# A nanobody against the integron cassette protein Hfx-Cass5

Our binder covers a surface made of strands and their neighbouring loops on a bacterial Hfx-Cass5 domain-containing protein. The strands display aromatic side chains among polar ones, while the loops offer charged groups and partners for hydrogen bonding. The binder is a nanobody of 115 residues.

Here is the target: MRLTANIKQPDSEVKRLMIYDSEDGVYLFGYDKETDSNAIWDSWFEKVEYAIVASLEYGIDQTDWKEIPDPLENCQHDWIAPVRVKGREIGKPEWGKLEKLVNGKWIDL

And here is the starting design: QLQLVESGGGLVQAGGSMRLSCAASRNISNYLVGWHRQAPGKQRELVAKISFRGTYYADSVKGRFTISRDNTKNTVYLQMNSLKVEDTAVYYCAATIAMSGEKYWGQGTQVTVSS

A model of the two together, with the target as the first chain:
Amino acid sequence: MRLTANIKQPDSEVKRLMIYDSEDGVYLFGYDKETDSNAIWDSWFEKVEYAIVASLEYGIDQTDWKEIPDPLENCQHDWIAPVRVKGREIGKPEWGKLEKLVNGKWIDL
Amino acid sequence: QLQLVESGGGLVQAGGSMRLSCAASRNISNYLVGWHRQAPGKQRELVAKISFRGTYYADSVKGRFTISRDNTKNTVYLQMNSLKVEDTAVYYCAATIAMSGEKYWGQGTQVTVSS
Repeated sequence: MRLTANIKQPDSEVKRLMIYDSEDGVYLFGYDKETDSNAIWDSWFEKVEYAIVASLEYGIDQTDWKEIPDPLENCQHDWIAPVRVKGREIGKPEWGKLEKLVNGKWIDL
Repeated sequence: QLQLVESGGGLVQAGGSMRLSCAASRNISNYLVGWHRQAPGKQRELVAKISFRGTYYADSVKGRFTISRDNTKNTVYLQMNSLKVEDTAVYYCAATIAMSGEKYWGQGTQVTVSS
């Protein structure tokens, strides 16, 4: 399960947060853009509640979180849309080259 | 590909100490690195994790185990003190990048605690 929230404070360097409740624990991702993009940092928590509490310093309350789908296989965890490293799905990753799924087609970023 | 090699396992008496090492083939400073263990017939369980933001310990090892990192050697350590027979397991190192979902496992090192 993933949750995303925009930060409305105009002076904040962090513009958006994501919580990912994964099999490895709970990740909190921070973003310097409101648009879908790479996260600029992450933190790890034992429980979702702790990540929500950590988000309070950004002015995020429980009603700000919106649920989004879990990441697809071979896709980045920190992107809302399906984004992957080119070739990762066939075991030949081209690190630094990302592609995004748009209308059933993988398009270079 | 990232390679992880565990070392430092062996036989130790209950109450004793042991230090495990996880040596990485390249820089792992941006990875979440964890120690997991698996006893025969049991599921693999998380023991400890370290990232640049902090550490986590399973309740069963708090106060006895300490995870640490030396980024100049690309190595993560697990110091295990006050060892108990129930700590007997194969210990695995894992490194994860949260953002990409990349995850790599070592081959494991056996720790056997005798009474």

Numbering runs sequentially along each chain, with no antibody scheme applied. Every structure and outcome we discuss comes from computation, and none from experiment.

At the start, the binder's CDR3 loop spans both parts of the surface. Its A98 lies against target Y27, F29 and D42, and its M99 reaches among several strand and loop residues. The backbone from positions 98 to 100 hydrogen-bonds to target H77, D78 and R88. Further along, binder E102 rests on target W95, and binder K103 pairs with target D24. From CDR1 and CDR2, binder L32, K49 and Y56 gather around target W44, and binder R53 hydrogen-bonds to target S43.

Each candidate is built on the best design so far, which we call the working design, and is compared with it.

## CDR3 and the target's loops

Swap in Y to L at position 104, and the nanobody ends up a weaker predicted binder. Y104 sits at the end of CDR3 and only grazes target W95, yet with leucine there is no reliable placement on the target. So light a contact hardly explains the loss. We keep the tyrosine.

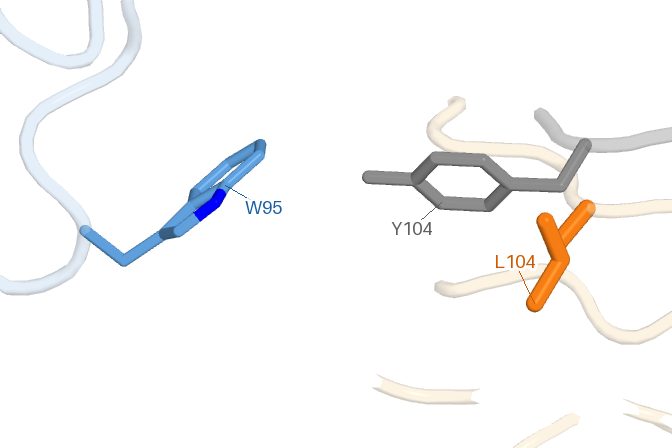
Y to L at position 104 beside target W95, with the old side chain in gray, the new one in orange and target residues in blue. Only one of the repeated predictions is pictured each time, with dashes for its possible hydrogen bonds; a bond that most other predictions lack is treated as absent in the text.

With E to L at position 102 introduced, predicted affinity falls sharply. The glutamate lies against target W95, and the leucine candidate has no trustworthy bound structure. Leucine might seem a natural partner for tryptophan, but target R88 is also nearby, so a negative charge may suit this spot better.

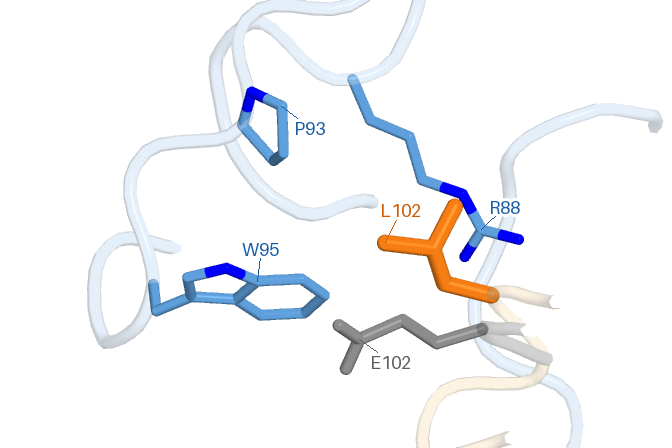
E to L at position 102, with target R88, P93 and W95.

Binding with S to V at position 100 is predicted to worsen greatly. The serine's backbone hydrogen-bonds to target R88, whereas with valine the binder's position becomes uncertain. Valine has the same backbone groups, so the cause may be the exchange of a polar hydroxyl for a purely nonpolar side chain.

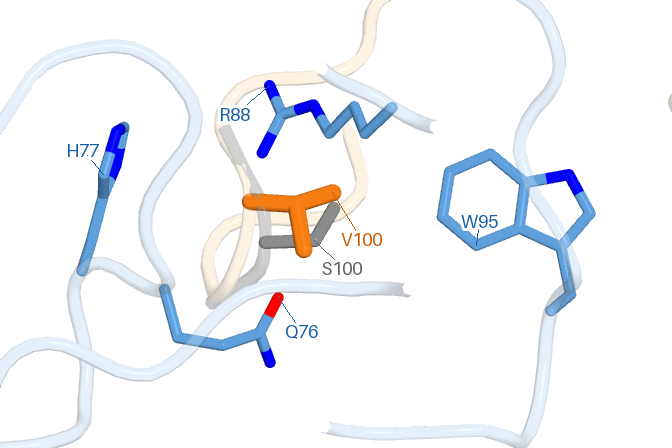
S to V at position 100, with target Q76, H77, R88 and W95.

For G to N at position 101, the predicted outcome is a large loss of affinity. Glycine only brushes target H77 and R88, and the asparagine candidate yields no dependable complex. Glycine allows backbone angles that other residues find costly, and the loop may rely on that freedom.

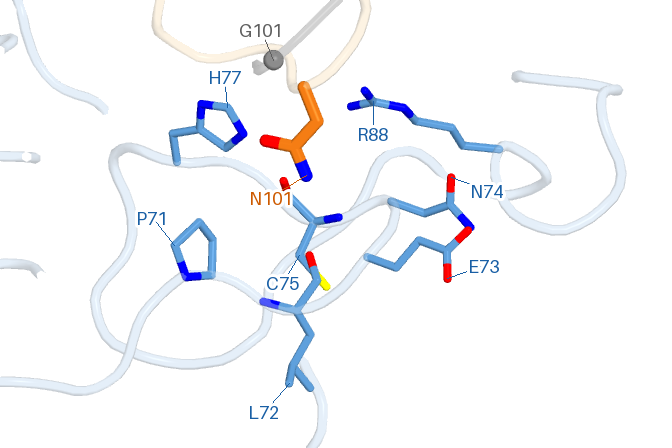
G to N at position 101, laid onto the earlier design's pose, with target residues including N74, C75, H77 and R88.

With A to F at position 98, M to H at position 99 and S to Y at position 100, modelled binding weakens greatly. The original three run from target Y27 and F29 across to H77, D78 and R88. Three rings in a row may crowd that stretch, but we have no reliable new structure and cannot single out one change.

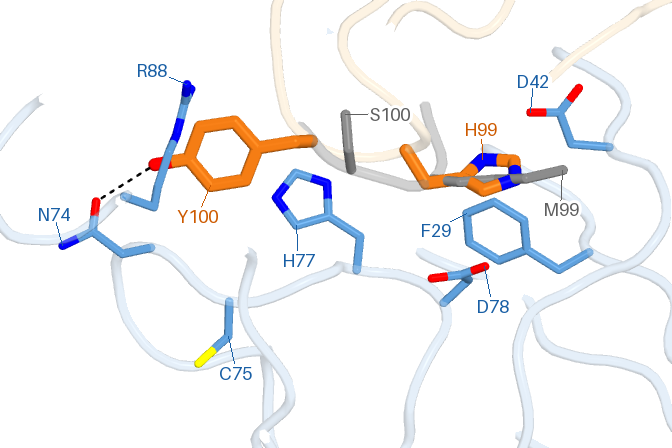
M to H at position 99 and S to Y at position 100, with target residues including F29, D42, H77, D78 and R88.

Changing Y to I at position 56, M to N at position 99 and K to R at position 103 is likely, relative to the working design, to be very detrimental to binding. Three separate contacts are at stake: the tyrosine against target W44, the methionine against target F29 and its neighbours, and the lysine's salt bridge to target D24. What replaces them is unclear, as is each change's share of the loss.

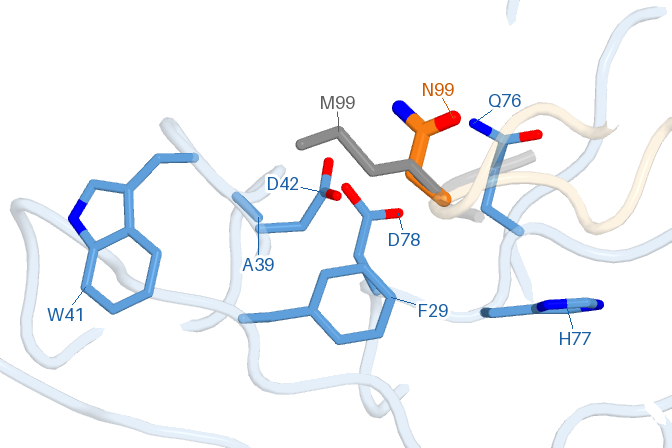
M to N at position 99, with target residues including F29, W41, D42, H77 and D78.

Swap in S to M at position 100, and we get a much weaker predicted binder. Where serine had its backbone bond to target R88, methionine leaves no convincing arrangement to inspect. Like valine it lacks a hydroxyl, and its length may be a further burden.

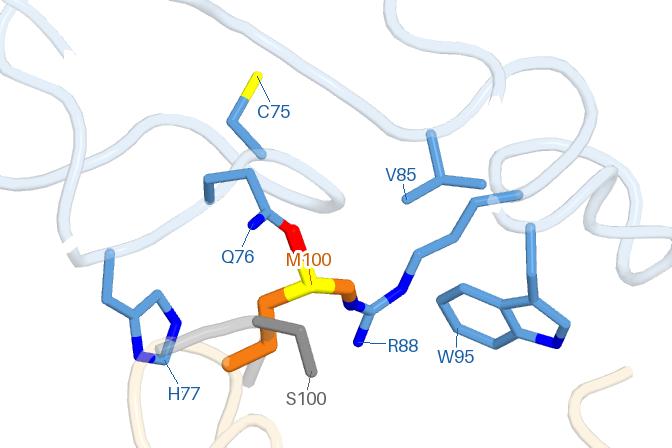
S to M at position 100, with target residues including H77, V85, R88 and W95.

## CDR3 where strands and loops meet

With A to R at position 98 introduced, computed affinity falls. Alanine tucks against target Y27, F29 and D42 while its backbone bonds to target H77. Arginine could in principle pair with that aspartate, but no reliable complex emerges. A long, charged side chain probably fits poorly where a methyl group meets two rings.

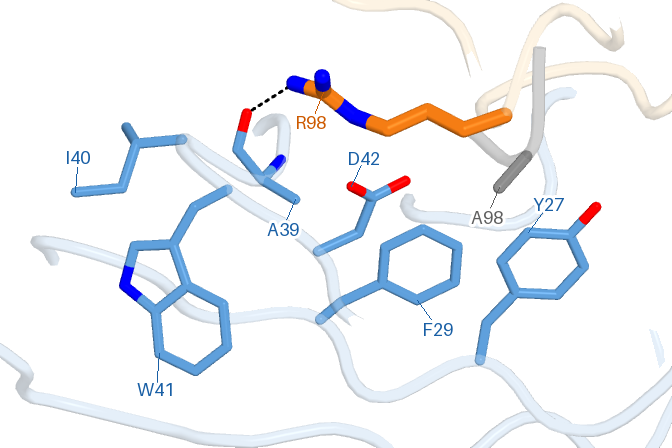
A to R at position 98, with target Y27, F29 and A39 through D42.

Binding with S to P at position 100 is expected to worsen greatly. The serine's backbone link to target R88 gives way to an uncertain placement of the whole binder. Proline removes both the hydroxyl and the backbone NH, and it restricts the loop's shape; any of these could matter. The starting sequence remains our working design.

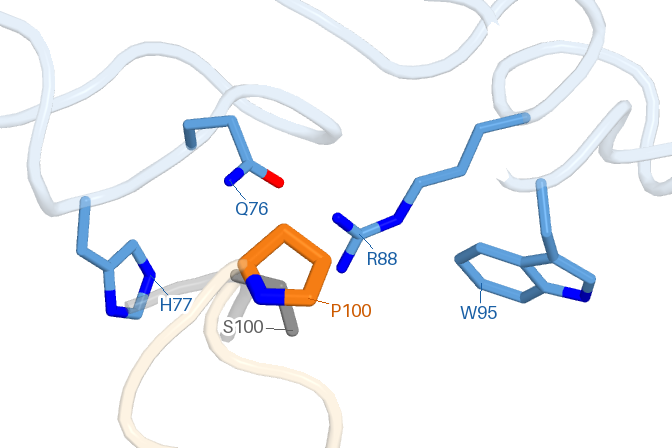
S to P at position 100, laid onto the earlier design's pose, with target Q76, H77, R88 and W95.

For M to A at position 99, the predicted outcome is a large gain of affinity. Methionine contacts target F29, A39, W41, D42 and D78, with backbone-to-backbone bonds to H77 and D78. Alanine keeps only the H77 bond and the packing against D78, and elsewhere binder R53 loses its hydrogen bond to target S43.

Those losses do not explain a gain. One reading is that methionine is too bulky here, and that a smaller residue lets the loop settle with less strain. Touching many residues need not mean fitting well among them. We carry A99 forward.

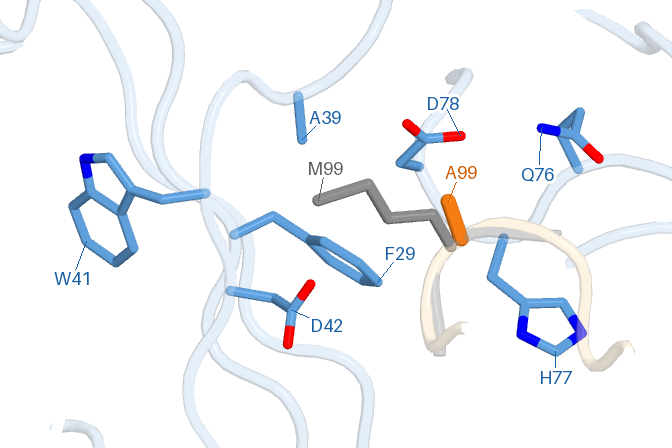
M to A at position 99, with target residues including F29, A39, W41, D42, H77 and D78.

## CDR1, CDR2 and CDR3 around the aromatic patch

With L to P at position 32, predicted binding weakens. This CDR1 leucine bridges target Y27 and W44, whereas proline lies against target D24 instead. Binder R53, Y56 and A98 also lose their packing against target W41, E46 and D42, respectively. That spread suggests that leucine, a good nonpolar partner for rings, helps seat the other loops too.

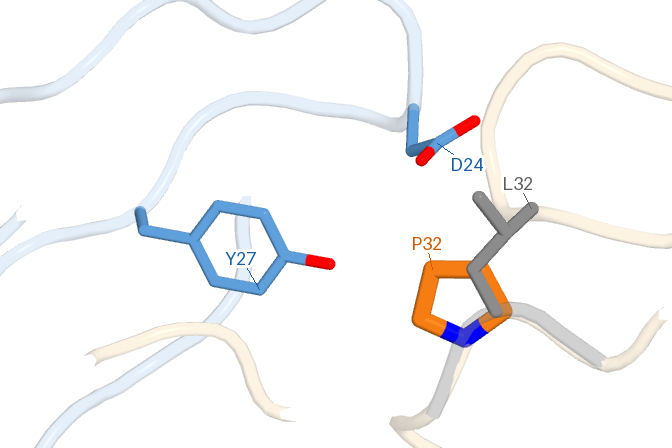
L to P at position 32, with the old binder laid onto the new pose, near target D24 and Y27.

Changing S to G at position 29, L to P at position 32 and G to L at position 101 is likely to be very detrimental to binding. Position 29 has no lasting target contact either way. P32 now meets target D42 and W44 but leaves Y27, while L101 reaches target Y20, Y27 and H77. Binder R53 loses target W41, and binder A98 loses its backbone bond to target H77. The added packing evidently does not rescue the combination, and none of it carries forward.

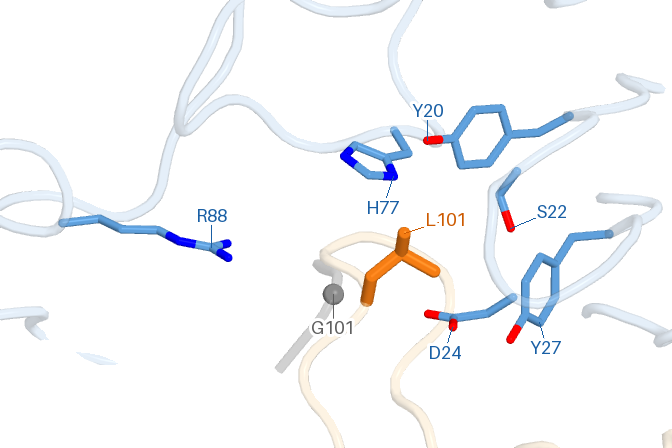
G to L at position 101, with target Y20, S22, D24, Y27, H77 and R88.

Swap in G to N at position 54, S to T at position 100 and G to L at position 101, and the nanobody ends up a stronger predicted binder. In CDR2, where glycine had no steady partner, N54 lies against target S43 and hydrogen-bonds to the backbone of target W44. T100 leans on target R88 in place of serine's backbone bond, and L101 turns a glancing contact into packing against target D24, Y27 and H77.

Elsewhere, binder K49 gains a salt bridge to target D24, and binder S51 engages target S43 and the backbone of D42. Binder A98 loses its bond to target H77, and binder A99 its contact with target D78. All three changes enter the working design, though this comparison alone cannot divide the credit.

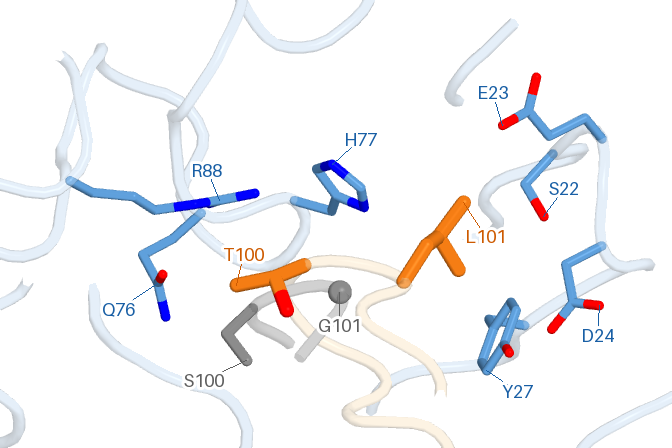
G to L at position 101 and S to T at position 100, with target residues including D24, Y27, H77 and R88.

With T to S at position 100 introduced, predicted affinity falls steeply. Serine recovers the backbone bond to target R88 but gives up threonine's packing against it. This reversal isolates one of the three changes, and T100 stays. Threonine may work because it adds a methyl group while keeping the hydroxyl that valine, methionine and proline lack, although those three were tried in the starting design.

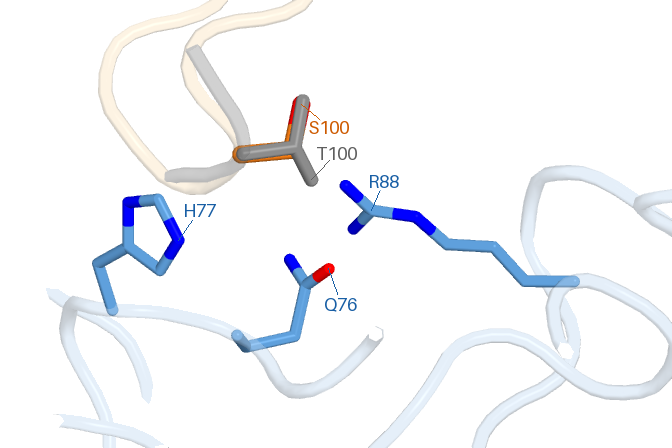
T to S at position 100, with target Q76, H77 and R88.

## CDR2 and its neighbours along the strands

Binding with R to Y at position 53, T to M at position 96 and A to M at position 98 is predicted to worsen greatly. In the working design, R53 lies along target W41 and D42, pairs backbone to backbone with D42, and hydrogen-bonds to target Y58 in a helix. Binder T96 skims target D24 and Y27, and binder A98 sits against target Y27 and F29. The candidate cannot be placed with confidence. Crowding by the methionines is plausible, but so is a cost from losing the arginine.

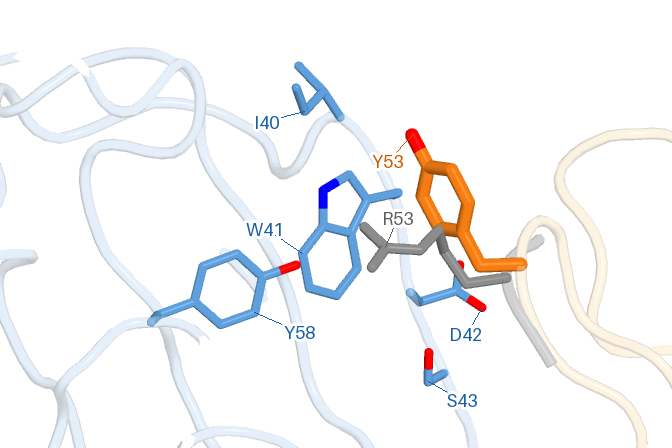
R to Y at position 53, laid onto the earlier design's pose, with target I40 through S43 and Y58.

For L to P at position 32, R to Y at position 53 and A to P at position 98, the predicted outcome is a large loss of affinity. Y53 keeps target W41 and the backbone pairing with D42, but lacks the bond to Y58. P32 leaves target W44 and only grazes Y27 and D42, while P98 retains just target F29. Binder L101 picks up target Y20, but binder E102 comes away from target W95. Thinner coverage of the aromatic patch may contribute, though no one change can take the blame.

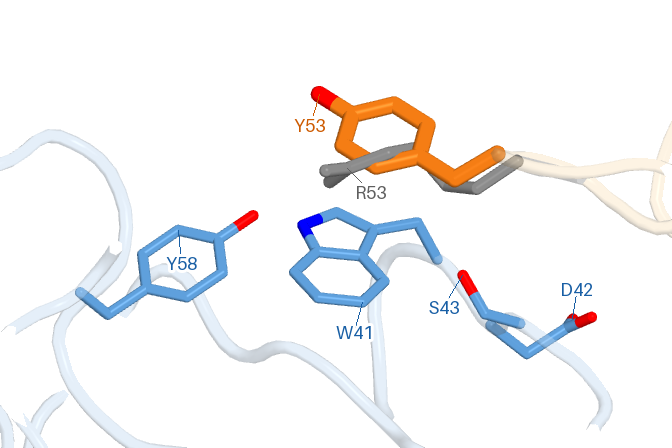
R to Y at position 53, with target W41, D42, S43 and Y58.

With Y to N at position 56, modelled binding weakens. The tyrosine spans target W44 and E46. Asparagine still touches W44 and even adds a hydrogen bond to its backbone, but no longer reaches E46. The broad ring seems to be worth more than that extra bond, and we keep Y56.

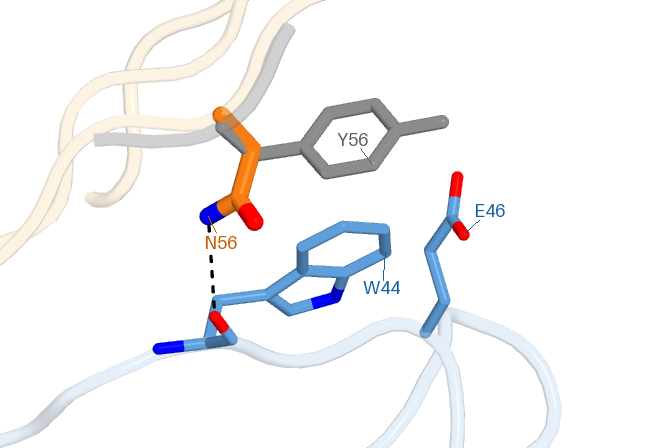
Y to N at position 56, with target W44 and E46.

## CDR3 beside target H77

Changing L to G at position 101 is likely, relative to the working design, to be beneficial for binding. Leucine's packing against target D24, Y27 and H77 shrinks to a faint touch on H77. In return, the backbones of binder A98 and T100 both gain hydrogen bonds to that histidine. Glycine probably lets the loop take a shape that suits these bonds, which also fits the asparagine result. The earlier triple change thus appears to have gained despite its leucine. We adopt G101.

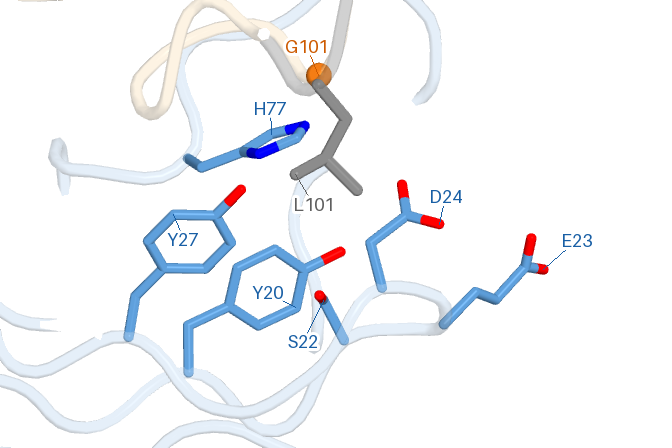
L to G at position 101, with target Y20, S22, E23, D24, Y27 and H77.

## The whole interface

This working design is the best of the series. It differs from the start by G to N at position 54, M to A at position 99 and S to T at position 100. Its predicted binding is far better than the start's, and its interface is modelled with confidence.

Here is its sequence: QLQLVESGGGLVQAGGSMRLSCAASRNISNYLVGWHRQAPGKQRELVAKISFRNTYYADSVKGRFTISRDNTKNTVYLQMNSLKVEDTAVYYCAATIAATGEKYWGQGTQVTVSS

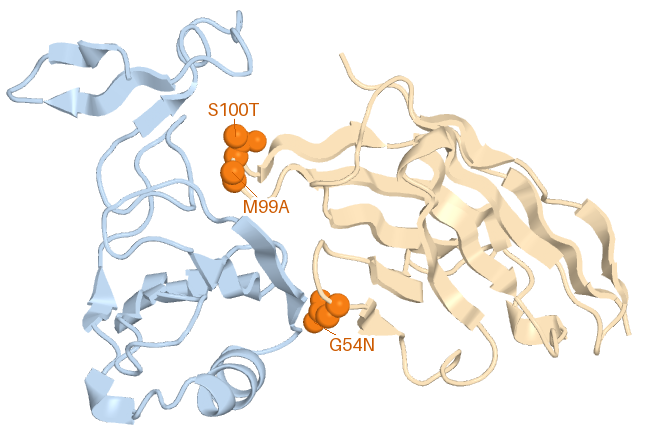
The final complex, with the target in pale blue, the binder in pale orange and the side chains that differ from the start as orange spheres.

So what does this target want from a binder? In CDR3, the predictions favor compact residues that present the backbone to target H77: alanine at 98 against target Y27 and F29, alanine at 99, and glycine at 101. They favor threonine at 100, where it both packs against and bonds to target R88, and glutamate at 102, which in the best design forms a salt bridge with R88 and rests on target W95. Tyrosine is preferred to leucine at 104.

Along the strands, the predictions favor nonpolar leucine at 32 and aromatic tyrosine at 56, which join binder L46 and K49 around target W44. Binder S51, F52, R53 and N54 follow the target strand from W41 to W44 with packing and hydrogen bonds, although none of the four is tested alone.

They disfavor long side chains at 98 and 99, nonpolar replacements at 100 and 102, asparagine or leucine at 101, and proline at 32 or 100. Overall, the predictions favor a binder that covers the target's aromatic rings and keeps the middle of CDR3 small enough for its backbone to reach the target's loops.